User: What surface does this nanobody cover? Its target is an RNA polymerase alpha subunit C-terminal domain-containing protein from Bacteroidota.

Target: MIMNKQAQTHPIATLETTVEFREACRKHGFETFEELLEIQSEDLTGKYCFSMHNLMEFVEIARKLGLEDEIKEGDWW

Starting nanobody: EVQLVESGGGTVQPGGSLRLSCEVSGTFSSIRSLGWDRQAPGKQRELVATINFLGIIEYADSVKGRFAISRDKDKNTVYLEMNNLKPEDTAVYYCDVRFRSAVTGRVLHSWGQGTQVTVSS

In silico complex, binder last:
């Protein structure tokens, strides 16, 4: 389910983001927003060390792109 | 298909407290958010509290500091603790769940049948 049925991929460099968010992505070699969408949310904060601010920004970007439903829930509840 | 079983409503005096519960069961791939809506007579349904899969919690301004949402995964239950209740809190409260369908993979939205909360002297 990596494929976005609506559009081609969204390079992170082309998105309006904070510097903190871009550095978090660059640190782990993420180049497209779709790469983040493939990762379970608990791994973003755990394995990839995204801060809560990074995570909130991730969600807001997904919302603006119409991709919010593509964010993976994991076993949070 | 999810099943939502609400409990904990009732009649209390102003300043009183109630704890609402909603047990979530059925077949689904994952839960996206859990929450509570309310609807008073003659008014539109409004969001009261929600918690999502990222741990983000939101409250209506009118209940901040008085209501607290929580969950217990072992019991598959979401709670709403309501303190310092006021007559304006009188409403039918609905459990509100967004979940990912095990069949289609789409995010679906369900509400319970509601539980009445009445705040009167």
């Amino acid at each position: 389910m990596i494929m976005n049925k609506q559009a081609q991929t969204h390079p992170i460099a082309t998105l309006e983001t904070t510097v903190e968010f871009r550095e978090a992505c660059r640190k782990h070699g993420f180049e497209t927003f779709e790469e983040l969408l493939e990762i379970q949310s608990e791994d973003l904060t755990g394995k990839y060390c995204f801060s809560m601010h990074n995570l909130m920004e991730f969600v807001e970007i997904a919302r603006k792109l119409g991709l919010e439903d593509e964010i993976k829930e994991g076993d949070w509840w | 298909e999810v099943q939502l079983v609400e409990s904990g409503g009732g009649t209390v005096q102003p300043g009183g407290s109630l704890r609402l519960s909603c047990e979530v069961s059925g077949t689904f791939s994952s839960i996206r958010s859990l929450g509570w809506d309310r609807q008073a007579p003659g008014k539109q349904r409004e969001l009261v509290a929600t918690i999502n899969f990222l741990g983000i919690i939101e409250y209506a301004d009118s209940v901040k500091g008085r209501f607290a949402i929580s969950r217990d995964k072992d019991k598959n239950t979401v709670y709403l603790e309501m303190n310092n209740l006021k007559p304006e809190d009188t409403a039918v409260y609905y459990c509100d769940v967004r979940f990912r369908s095990a069949v289609t993979g789409r995010v679906l939205h369900s509400w319970g049948q509601g539980t009445q909360v009445t705040v009167s002297s």

Model: It covers the target's hydrophobic helical patch of Leu55, Met56 and Val59, and an acidic stretch ending in Trp76 and Trp77. Numbering is sequential along each chain. All structures and outcomes here are computed, not measured.

User: What does F53W do? Binder Phe53, in CDR2, touches target Ser41, Ile71, Lys72, Glu73 and Trp76.

Model: Predicted affinity is about unchanged, so the start remains the running best. Tryptophan trades target Lys72 for Leu55 and Val59, suggesting room for a larger ring.

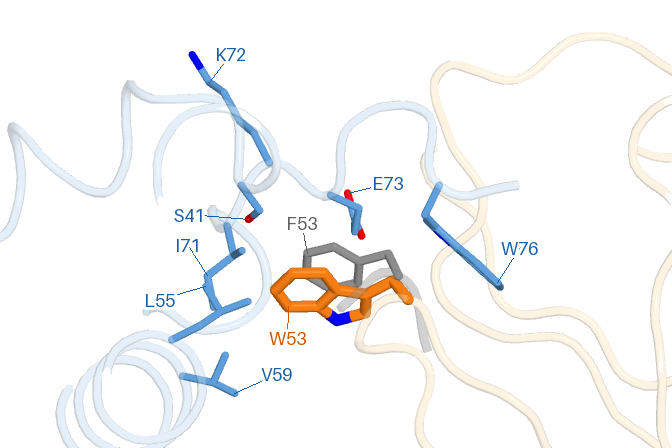
F53W near target Ser41, Ile71 and Trp76, with the old side chain gray, the new one orange and target residues blue. Here and below, any dashes link polar atoms that lie close in one sampled model; some don't hold up in repeat predictions, and the text doesn't count them.

User: And I31D? In CDR1, Ile31 lies against both target tryptophans, with a backbone hydrogen bond to Trp76.

Model: It ranks lower, with no reliable pose. A carboxylate probably suits those aromatic rings poorly.

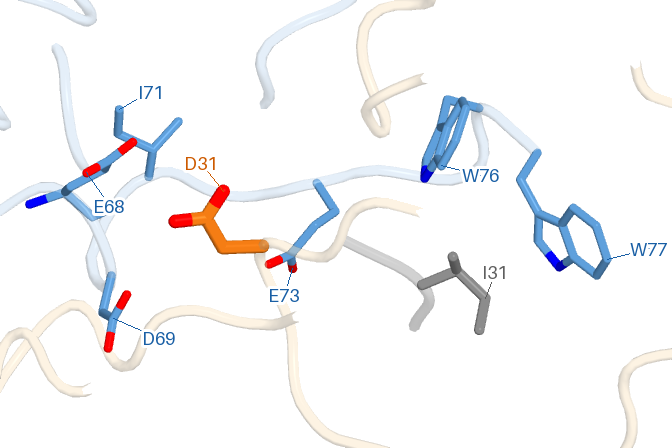
I31D laid onto the earlier pose, near target Glu73, Trp76 and Trp77.

User: What about S30T, S33T, F53W and L54G? Ser30 hydrogen-bonds to target Glu73, Ser33 grazes target Trp76, and Leu54, next to Phe53, meets target Leu55 and Val59.

Model: This is a predicted loss, and the pose is uncertain. Since F53W alone is neutral, removing the leucine side chain is a plausible but unisolated cause.

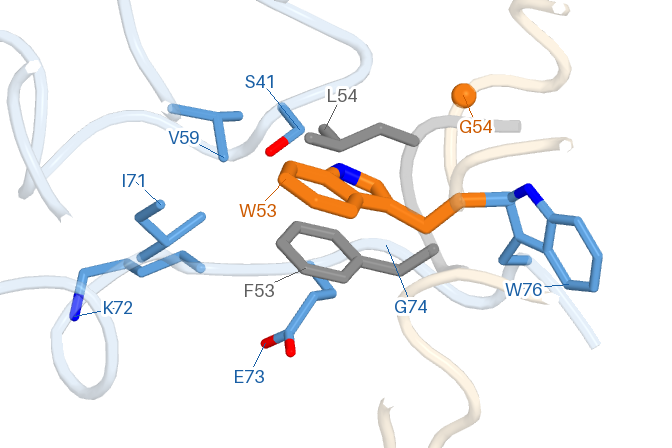
F53W and L54G near target Ser41, Val59 and Trp76.

User: How does L34F fare? Leu34, in CDR1, contacts both target tryptophans.

Model: It ranks about level and is not kept. Phenylalanine touches the same pair, apparently adding little.

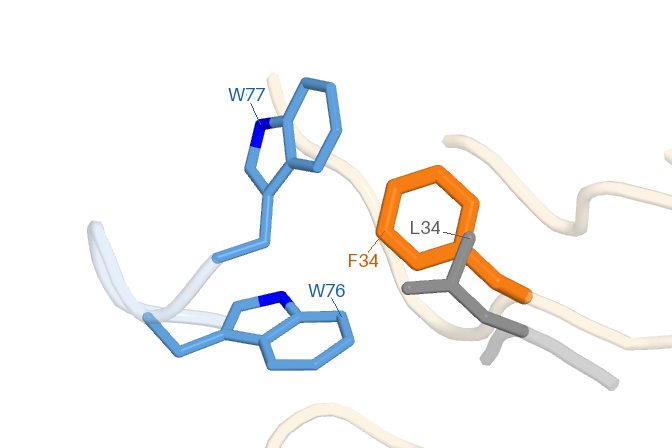
L34F beside target Trp76 and Trp77.

User: And S30E with F53H, changing two residues that touch target Glu73?

Model: The variant is inferior by the score and cannot be placed confidently. Glutamate may repel the acidic stretch, or histidine may be too polar for the ring's site.

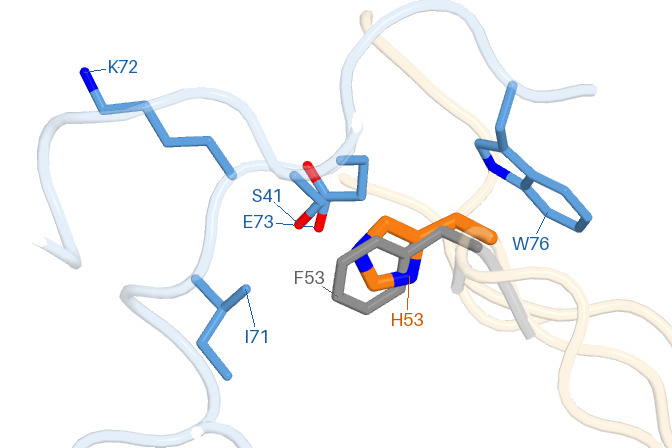
F53H laid onto the earlier pose, near target Ile71, Glu73 and Trp76.

User: What of L54E, where leucine rests on target Leu55 and Val59?

Model: Predicted affinity is lower. No dependable pose emerges, probably because burying a charge on that hydrophobic patch is costly.

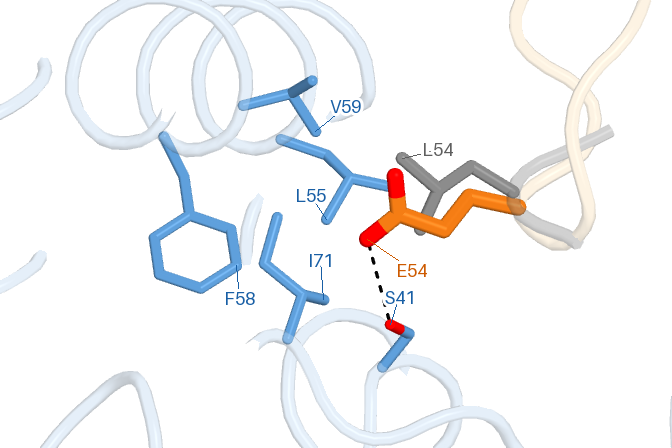
L54E near target Leu55, Phe58 and Val59.

User: And R32K? Arg32, in CDR1, forms a salt bridge with target Glu73 and hydrogen-bonds to the target backbone at Glu68 and Ile71.

Model: It ranks lower, without a trustworthy pose. Keeping the positive charge seems insufficient in this sequence.

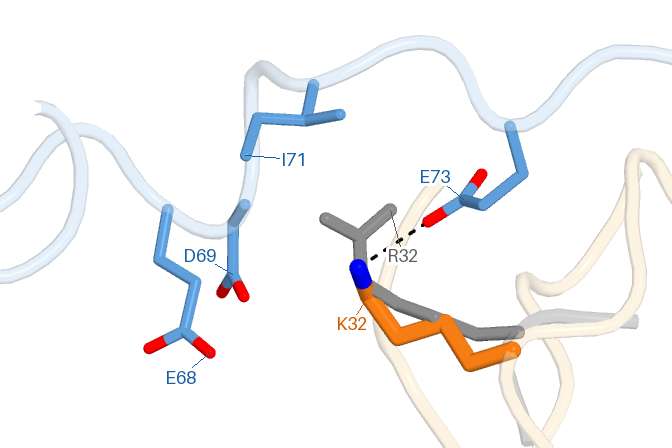
R32K among target Glu68, Asp69, Ile71 and Glu73.

User: What about S30I, S33H, F53L and R100L? Ser30 and Phe53 touch target Glu73, and Ser33 grazes target Trp76. Arg100, in CDR3, pairs with that glutamate and bonds to the backbone of target Asp69.

Model: The result is a predicted loss with unclear placement. Losing polar bonds or the aromatic ring could each contribute.

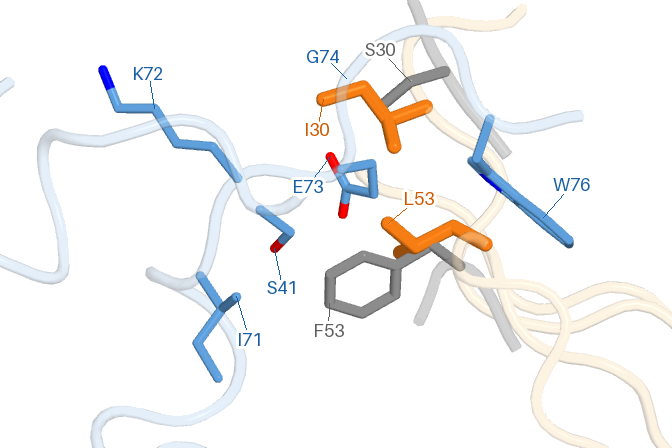
F53L and S30I laid onto the earlier pose, near target Ile71, Glu73 and Trp76.

User: And S30I, R32L, I51D and I56L? Ser30 and Arg32 bond to target Glu73, Ile51 brushes target Trp76, and Ile56 contacts target Met56.

Model: Predicted affinity is lower, so the start is still the running best. The pose is unresolved. Leucine cannot form Arg32's salt bridge, which may be one of several costs.

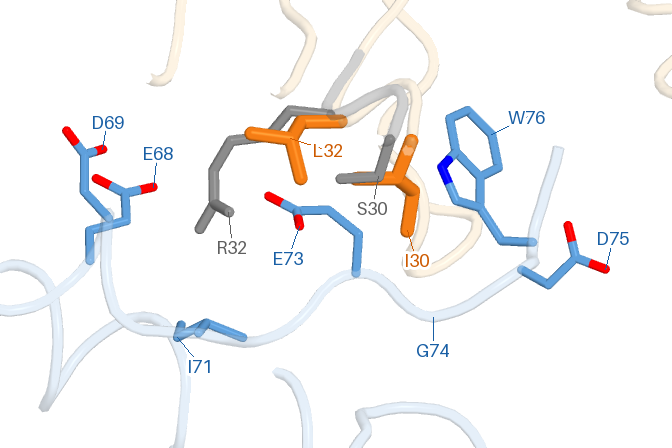
R32L and S30I laid onto the earlier pose, near target Glu68, Asp69 and Glu73.

User: What about I51V and L54M? Ile51 brushes target Trp76, while Leu54 sits on the helical patch.

Model: The pair ranks higher and becomes the running best. Val51 packs against target Trp76, and Met54 reaches target Met56 as well as Leu55 and Val59. Flexible methionine may follow the helix better, though neither mutation is tested alone.

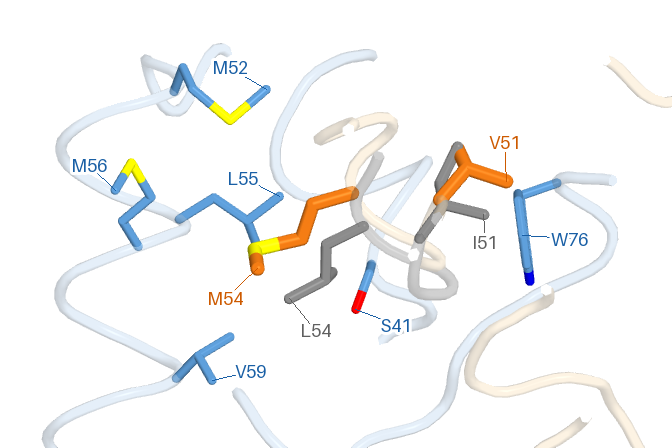
L54M and I51V near target Leu55, Met56, Val59 and Trp76.

User: What does adding F28Y, R32K, N52S and G55L do? Phe28 and Gly55 lack steady contacts, Asn52 grazes target Trp76, and Arg32 holds target Glu73 and nearby backbone.

Model: It brings a predicted gain, and all four carry forward. Lys32 keeps the salt bridge and bonds to the target backbone at Asp69 and Ile71. Binder Leu55 meets target Trp76, Met54 reaches target Met52, and binder Glu58 pairs with target Arg63, while Ser30 loses its hydrogen bond. R32K alone is unfavorable, so the added packing may accommodate or outweigh it.

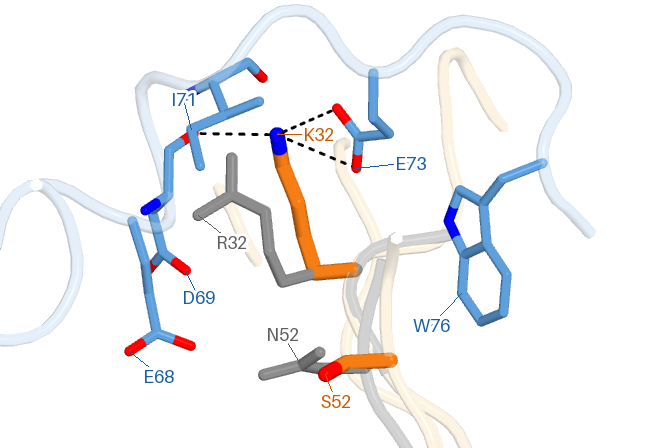
R32K and N52S near target Asp69, Glu73 and Trp76, with the old binder laid onto the new pose.

User: And Y28V with S30L? Tyr28 only skims target Trp77, as Ser30 now does target Glu73.

Model: This variant is inferior by the score. Val28 still skims, and Leu30 has no stable contact. Ile31's backbone bond moves from target Trp76 to Trp77, and binder Val24 loses its contact, suggesting a less favorable seating of the target's tail.

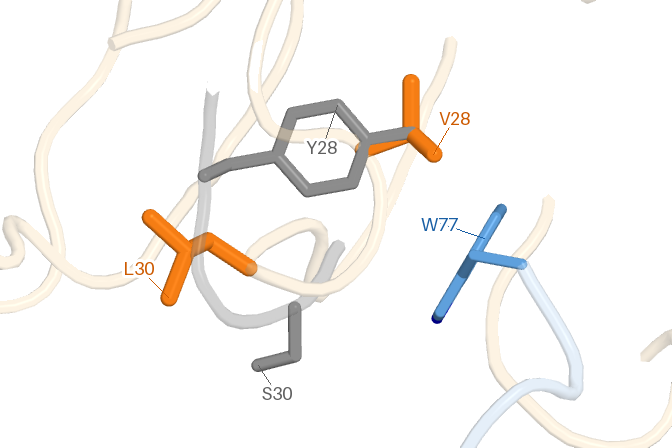
Y28V and S30L near target Trp77, with the old binder laid onto the new pose.

User: How about H109R? His109, in CDR3, makes no consistent target contact.

Model: It ranks lower. Arginine makes none either, and Tyr28 gains a hydrogen bond to target Trp77, so the contacts do not explain the result.

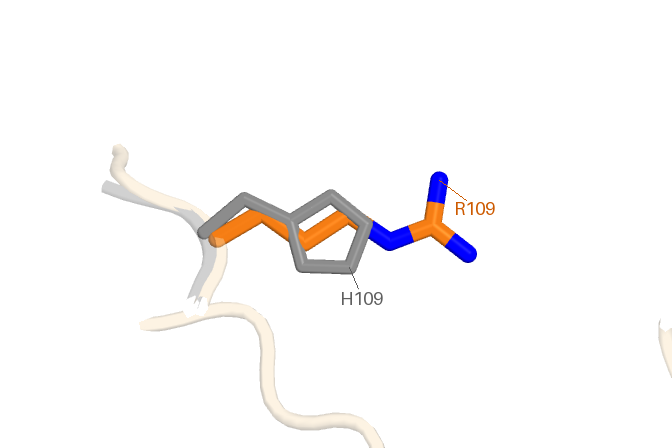
H109R, with no target residue close enough to draw.

User: And F53Y? Phe53 now touches target Ser41, Val59, Ile71, Glu73 and Trp76.

Model: Predicted affinity is far lower, with no credible pose. Since tryptophan is tolerated in the starting design, burying the hydroxyl seems a likelier problem than size.

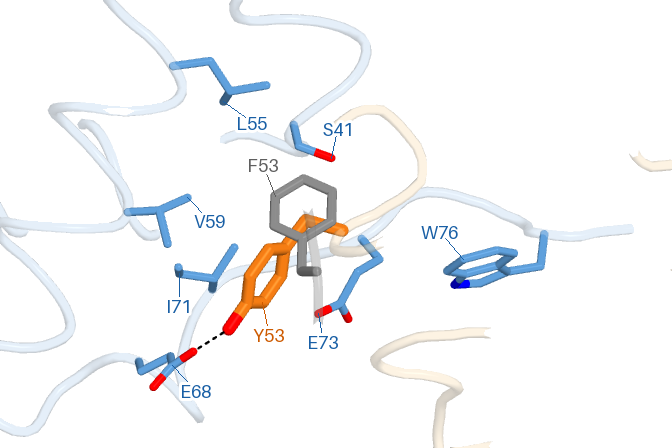
F53Y among target Ser41, Val59, Ile71 and Trp76.

User: What about S30N, I31L, L55G and I56K? Ser30 skims target Glu73, binder Ile31 and Leu55 touch target Trp76, and Ile56 meets target Met56 and Val59.

Model: The predicted loss is large and the pose uncertain. Disturbed packing around the tryptophan, or a charge beside the hydrophobic patch, could be responsible.

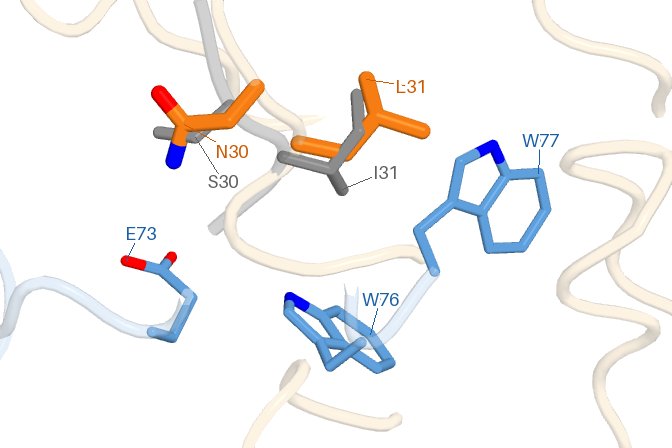
I31L and S30N laid onto the earlier pose, near target Glu73, Trp76 and Trp77.

User: And S30N and I31L with L34F and L55R? Besides those same contacts at 30, 31 and 55, this involves Leu34's with target Trp77.

Model: It ranks far lower, again without reliable placement. Both variants carry S30N and I31L and remove binder Leu55, which casts suspicion on those changes without separating them.

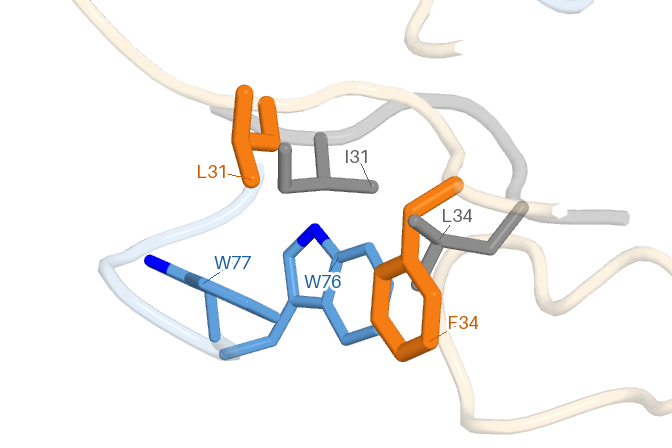
I31L and L34F beside target Trp76 and Trp77.

User: What does I56P do? Ile56, in CDR2, lies against target Met56 and Val59.

Model: It is superior by the score and becomes the running best. Proline makes no steady contact, but binder Met54 and Leu55 gain packing on target Val59, and Val51 on target Trp76. Binder Lys73 loses a hydrogen bond to target Asp75. Proline may shape the loop so that its neighbors fit better.

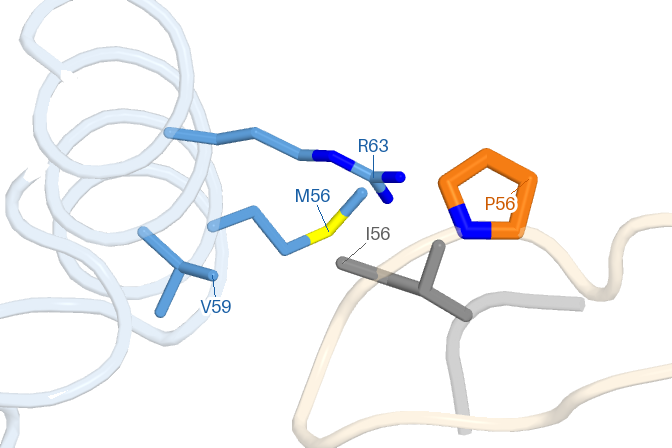
I56P near target Met56, Val59 and Arg63.

User: Which design is best overall?

Model: The one carrying F28Y, R32K, I51V, N52S, L54M, G55L and I56P. It ranks far higher than the start, and its predicted interface is moderately confident.

Final nanobody: EVQLVESGGGTVQPGGSLRLSCEVSGTYSSIKSLGWDRQAPGKQRELVATVSFMLPIEYADSVKGRFAISRDKDKNTVYLEMNNLKPEDTAVYYCDVRFRSAVTGRVLHSWGQGTQVTVSS

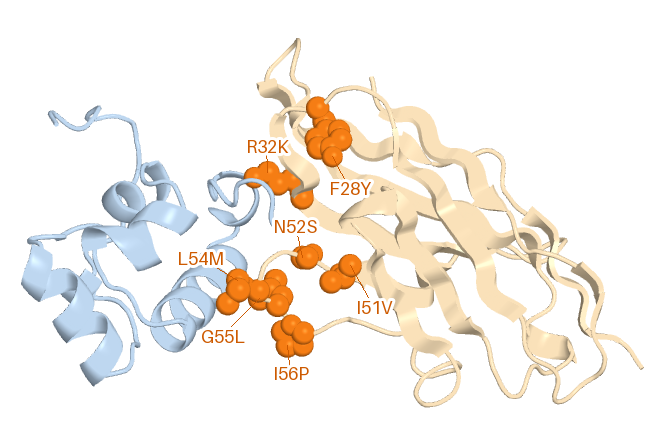
The final complex, with the target pale blue, the binder pale orange and side chains that differ from the start as orange spheres.

User: What does this target want from a binder?

Model: The predictions favor hydrophobic packing flanked by complementary charges. In CDR2, that means phenylalanine at 53, nonpolar Met54 and Leu55 against the target helix, and proline at 56, probably for loop shape. Binder Val24, Ile31, Leu34 and Val51 give the target's terminal tryptophans aliphatic surfaces to rest on.

Around that core, binder Lys32, Lys73 and Arg98 pair with target Glu73, Asp75 and Asp69, respectively. Binder Glu58 pairs with target Arg63, and binder Arg100 bonds to the target backbone.

The predictions disfavor acidic residues at binder positions 31 and 54, tyrosine at 53 and arginine at 109. Combinations that strip away the hydrophobic side chains at 54 or 55, or the positive charges at 32 or 100, also rank lower. Lysine at 32 appears in a gain only alongside other mutations.